# Side-chain changes in a minibinder against thiopurine S-methyltransferase

The target is thiopurine S-methyltransferase from Betaproteobacteria.

Target sequence: MSDPSFENRDPNSPGFWDERFDQRFMPWDQSGVPEAFEAFVASRAAQNVLIPGCGSAYEALYLAVRGWPVRAIDFSPAAVEAARVQLGVHAGVVEQADFFAFEPPFAPDWIYERAFLCALPKTRWQDYAERMAALLRPGAQLAGFFFLGATPKGPPFGIERDELDALLTPHFELVDERAVSGSIPVFAGRERWMTWRRIGAAA

Starting binder: SLEELMEELMEEFGLTEEQLMRVLIDQAYKIFGGSIGAYGVTDEDLADSLEAMIEEDPEYAEGYAQQAREQLERLRAQ

All structures and binding effects described here are computed, not measured.

1. The variant changing glycine 63 to asparagine and leucine 75 to histidine is predicted to bind about as tightly as the starting design, which remains the baseline. Asn63 gains a hydrogen bond to the backbone of target Pro185, while His75 gives up most of leucine's contact with target Arg20 and Phe21. The binder also shifts, and gain and loss may cancel.

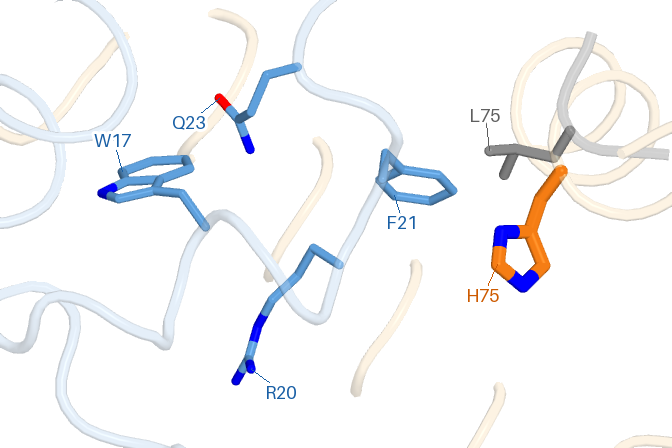
Leucine 75 to histidine near target Arg20 and Phe21, with the old side chain gray, the new one orange and target residues blue. Throughout, dashed lines are the polar contacts of just the one model drawn; only those that persist from model to model count as bonds in the text.

2. According to the prediction, tyrosine 60 to leucine makes the binder better at holding the target, and this becomes the baseline. Tyrosine rests against target Val186, whereas leucine also reaches target Thr151 and Pro156. The smaller, branched side chain probably fits this largely nonpolar patch better, although binder Met53 loses contact nearby.

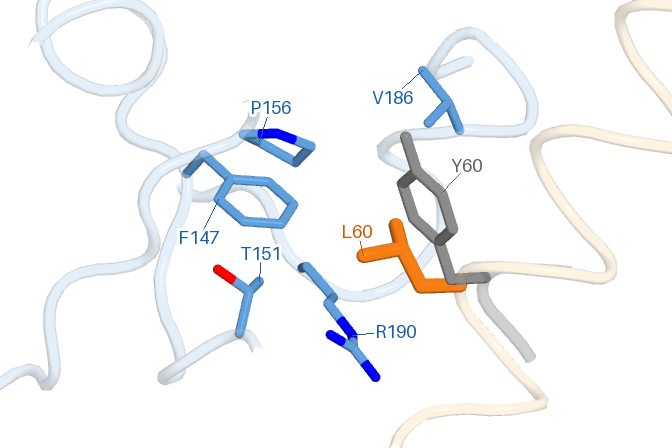
Tyrosine 60 to leucine among target Thr151, Pro156 and Val186.

3. Built from the baseline, the variant with lysine 30 to alanine and aspartate 57 to histidine is the weaker predicted binder and is set aside. Ala30 loses lysine's hydrogen bond to the backbone of target Met26, and His57 reduces a salt bridge with target Arg190 to a hydrogen bond. Binder Leu60 also loses its packing. Either change could be responsible.

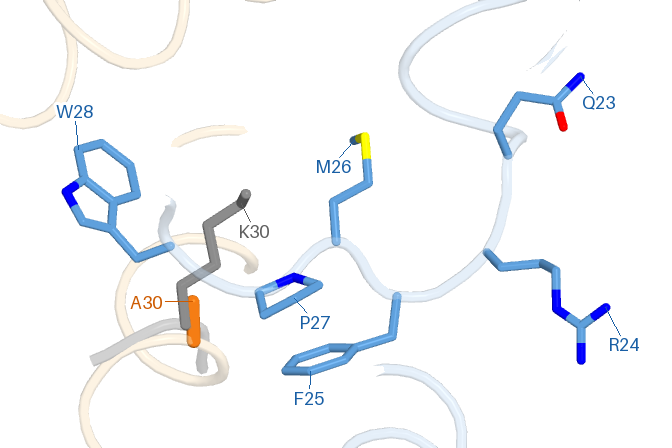
Lysine 30 to alanine near target Phe25, Met26 and Trp28.

4. With valine 23 to leucine, the modelled complex seems just as tightly bound, so the baseline stands. The longer side chain keeps target Phe21 and adds target Trp28, but binder Lys30 loses its hydrogen bond to target Met26, perhaps offsetting the extra packing.

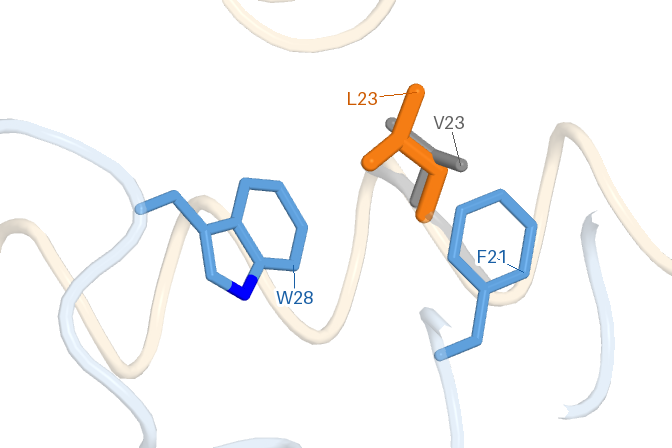
Valine 23 to leucine beside target Phe21 and Trp28.

5. Changing alanine 38 to aspartate, glutamine 66 to tyrosine and arginine 74 to lysine gives a binder predicted to be on par with the baseline, which stays. The positions keep their respective target partners, Phe75, Pro185 and Asp29. Lysine, positive like arginine, preserves the salt bridge to that aspartate.

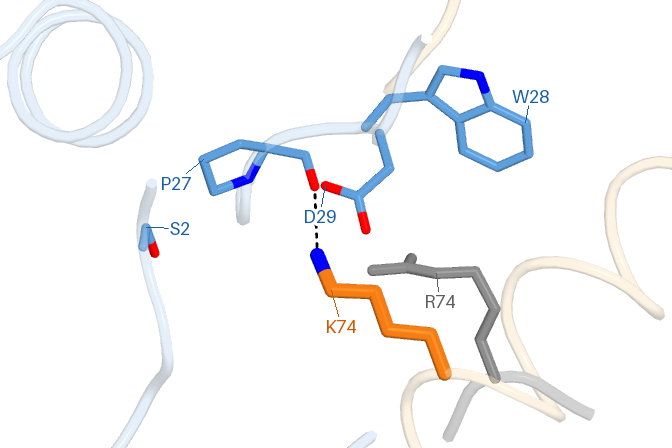
Arginine 74 to lysine near target Trp28 and Asp29.

6. Consider tyrosine 39 to glutamine with leucine 60 to arginine, a pair that worsens predicted binding and is not kept. Gln39 touches target Pro121 but loses tyrosine's hydrogen bond to target Asp98 and its packing against target Phe100, Leu120 and Arg124. Arg60 hydrogen-bonds to the target backbone, yet brings positive charge close to target Arg190, whose salt bridge with binder Asp57 disappears. Both lost packing and repulsion may contribute.

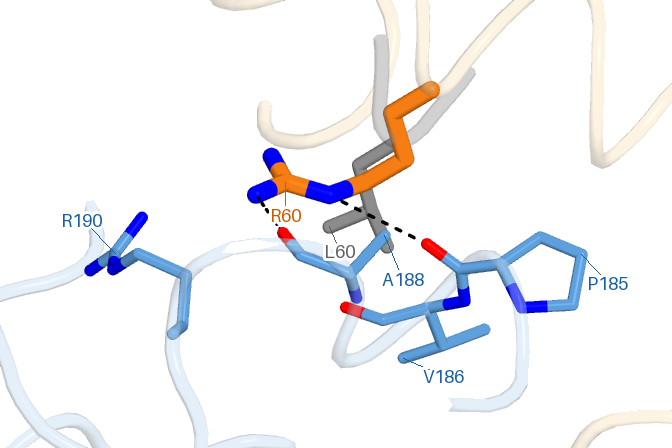
Leucine 60 to arginine near target Pro185, Val186 and Arg190, with the old binder overlaid on the new pose.

7. The variant with valine 23 to glutamate and alanine 65 to valine is predicted to bind far more tightly than the baseline, and replaces it. Position 23 moves from target Phe21 to Ser5, while position 65 has no steady target contact before or after. The binder settles differently: its Asp26 gains a salt bridge to target Arg20, its Tyr29 meets target Phe16, and its Phe13 and Leu15 leave target Trp17. The changed residues' own contacts hardly explain so large a gain, which may come from this rearrangement. Neither change can be credited alone.

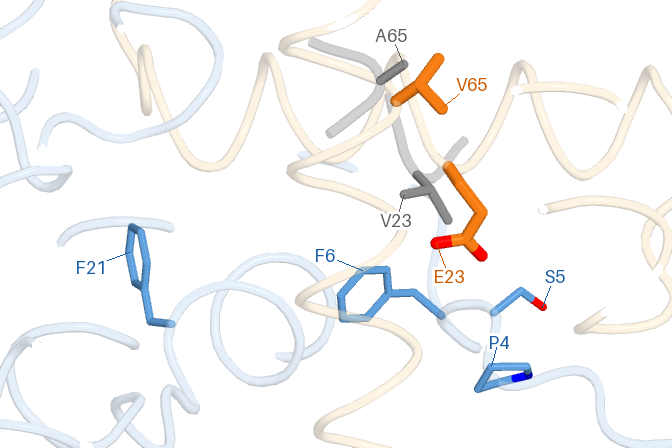
Valine 23 to glutamate and alanine 65 to valine, shown with target Pro4, Ser5, Phe6 and Phe21.

8. According to the prediction, glutamate 59 to proline makes the binder far worse at holding the target, so glutamate stays. Glu59 has no lasting target contact, and the variant cannot be placed reliably on the target. Proline lacks the backbone amide hydrogen used in helical bonding and may distort the binder's fourth helix, which carries neighboring Leu60.

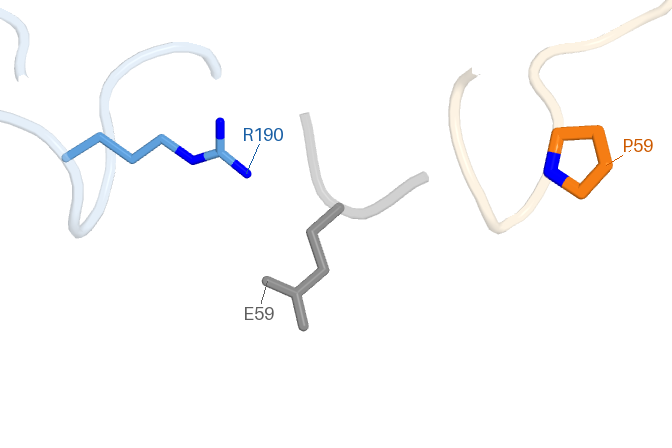
Glutamate 59 to proline near target Arg190, with the variant overlaid on the earlier design's pose.

9. The glycine 34 to tyrosine variant is computed to be weaker than the baseline and is dropped. In a binder loop, Gly34 hydrogen-bonds through its backbone to target Asp74. Tyrosine instead lies against target Trp17, Arg20 and Phe21, and the binder moves. The loop may need glycine's small size or flexibility more than added aromatic contact.

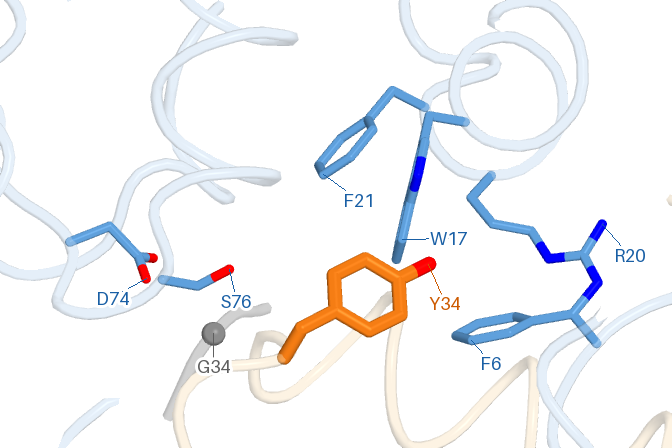
Glycine 34 to tyrosine with target Trp17, Arg20, Phe21 and Asp74.

10. With arginine 22 to aspartate, lysine 30 to arginine and glutamate 56 to tryptophan, the modelled complex seems more tightly bound, and all three enter the baseline. Asp22 removes a positive charge from beside target Arg9. Where Lys30 only grazes the target, Arg30 lies against target Phe6, Arg20 and Phe25 and hydrogen-bonds to the Arg20 backbone. Trp56 keeps the contact with target Pro152. Reduced repulsion and fuller packing are plausible reasons, but their shares are unknown.

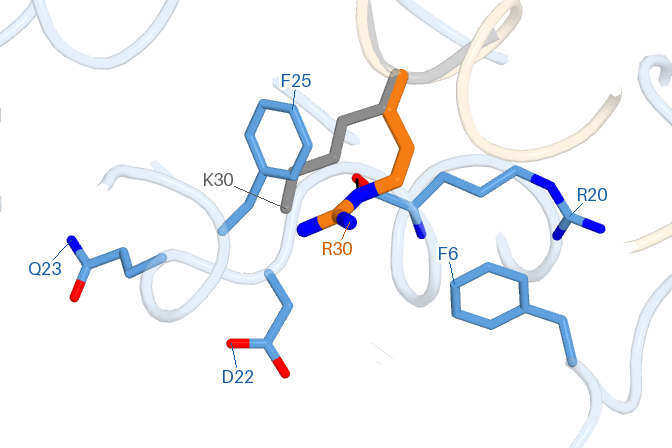
Lysine 30 to arginine among target Phe6, Arg20 and Phe25.

11. Changing tyrosine 29 to glutamate, glycine 34 to methionine and serine 49 to tyrosine gives a far poorer predicted binder, leaving the baseline in place. Glu29 trades packing against target Phe16 and Trp17 for a salt bridge with target Arg24. Met34 loses the hydrogen bond to target Asp74. Tyr49 spreads along the target loop from Pro152 to Pro155 but forfeits serine's hydrogen bond to its backbone. The binder shifts and its Asp26 loses salt bridges to target Arg9 and Arg20, so several losses probably add up.

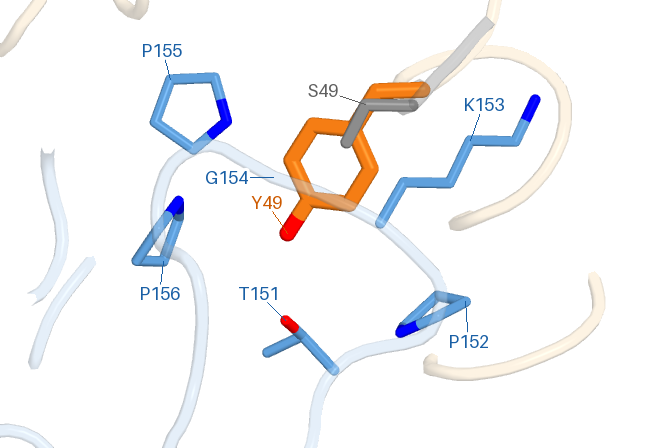
Serine 49 to tyrosine along the target loop from Thr151 to Pro156.

12. Consider arginine 30 to lysine with phenylalanine 32 to isoleucine, which is expected to worsen binding and is not adopted. In a shifted complex, Lys30 meets target Arg24 and Trp28 instead of arginine's partners. Ile32 retains target Ala119 and Pro155 but misses target Ala115, Cys118 and Pro156, suggesting that it underfills the ring's pocket.

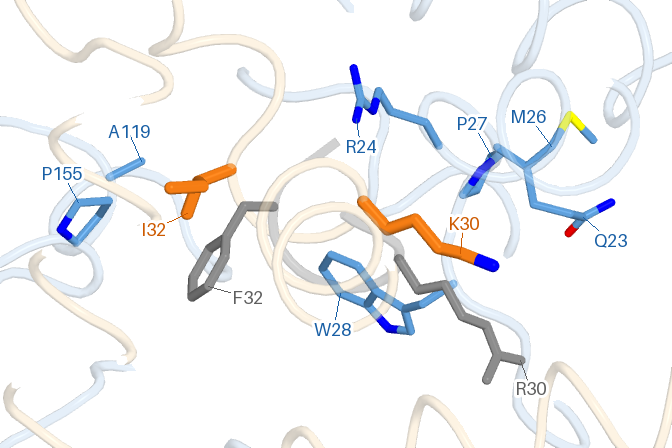
Arginine 30 to lysine and phenylalanine 32 to isoleucine, with target Arg24, Trp28, Ala119 and Pro155.

13. The variant with arginine 30 to tryptophan and phenylalanine 32 to valine is predicted to bind less tightly than the baseline, which stands. Trp30 contacts target Trp17, Arg20, Phe21 and Arg24 but lacks arginine's hydrogen bond to the backbone. Val32, like isoleucine, reaches only target Ala119 and Pro155. Either loss could matter.

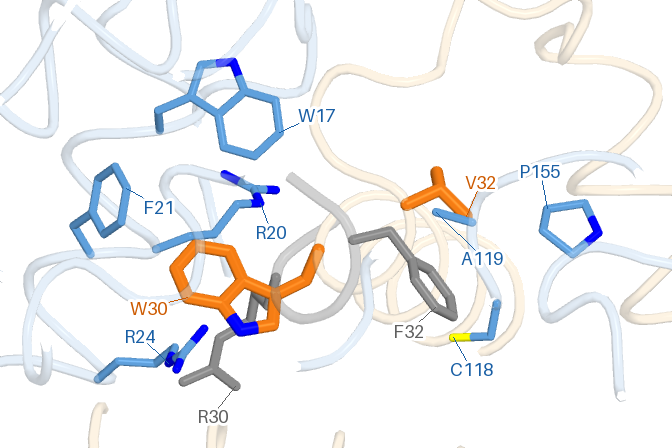
Arginine 30 to tryptophan and phenylalanine 32 to valine, with target Trp17, Arg20, Ala119 and Pro155.

14. According to the prediction, phenylalanine 32 to tryptophan, tyrosine 39 to phenylalanine and valine 41 to methionine together make the binder worse at holding the target, and none is kept. Trp32 retains phenylalanine's partners and adds target Phe187, so underfilling is an unlikely cause here. Phe39, lacking the hydroxyl, loses hydrogen bonds to target Asp98 and the Phe99 backbone, while Met41 loses target Pro121. The binder also moves, separating its Asp26 from target Arg9 and Arg20. The missing hydroxyl or the added bulk could be responsible.

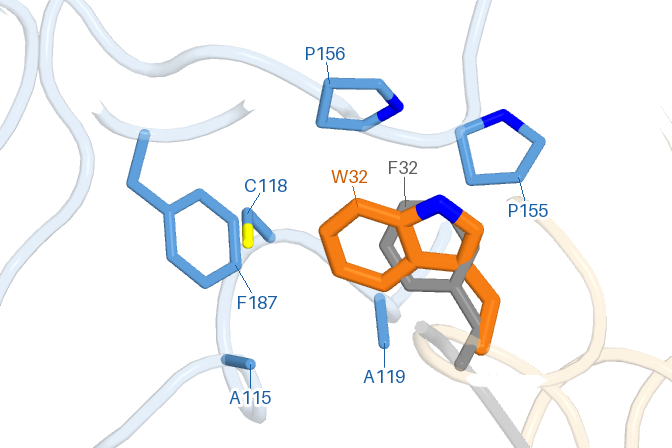
Phenylalanine 32 to tryptophan among target Ala115, Cys118, Pro156 and Phe187.

15. Built from the baseline, the variant with phenylalanine 32 to leucine and aspartate 57 to arginine is the weaker predicted binder and is discarded. Leu32 keeps only target Ala119 and Pro155. Arg57 gains a hydrogen bond to the backbone of target Ala150, but replaces the salt bridge to target Arg190 with a like-charge encounter. Poorer filling and repulsion may both count.

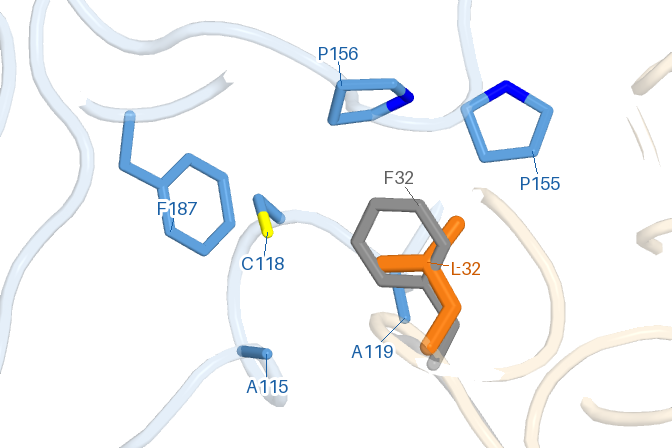
Phenylalanine 32 to leucine among target Cys118, Ala119, Pro155 and Pro156.

The best design overall is variant 10, predicted to bind far more tightly than the start, with a confidently modelled interface. It carries arginine 22 to aspartate, valine 23 to glutamate, lysine 30 to arginine, glutamate 56 to tryptophan, tyrosine 60 to leucine and alanine 65 to valine.

Final binder: SLEELMEELMEEFGLTEEQLMDELIDQAYRIFGGSIGAYGVTDEDLADSLEAMIEWDPELAEGYVQQAREQLERLRAQ

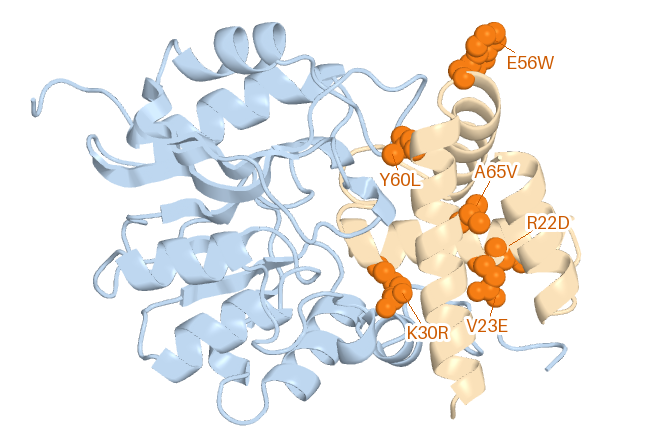
The whole final complex, with the target pale blue, the binder pale orange and side chains that differ from the start as orange spheres.

The predictions favor nonpolar side chains sized to their sites. The clearest case is binder Leu60, against target Phe147, Thr151, Pro156 and Val186. Binder Phe32 appears to suit the pocket between target Ala119 and Pro155, although its smaller and larger replacements all come with other changes. In the binder's central loop, the predictions favor glycine at 34, beside target Asp74, and probably tyrosine at 39, offering a ring to target Phe100 and a hydroxyl to target Asp98.

Around these, the favored design pairs binder Asp26 with target Arg9 and Arg20, and binder Asp57 with target Arg190. Its Tyr29 and Arg30 lie against aromatic residues near the target's N-terminus, and its Glu23 and Val65 are supported only as a pair. The predictions argue against proline at binder position 59 and bulk at 34. Less directly, they discourage positive charge facing target Arg9 or Arg190, and new contacts gained at the cost of the central loop's hydrogen bonds.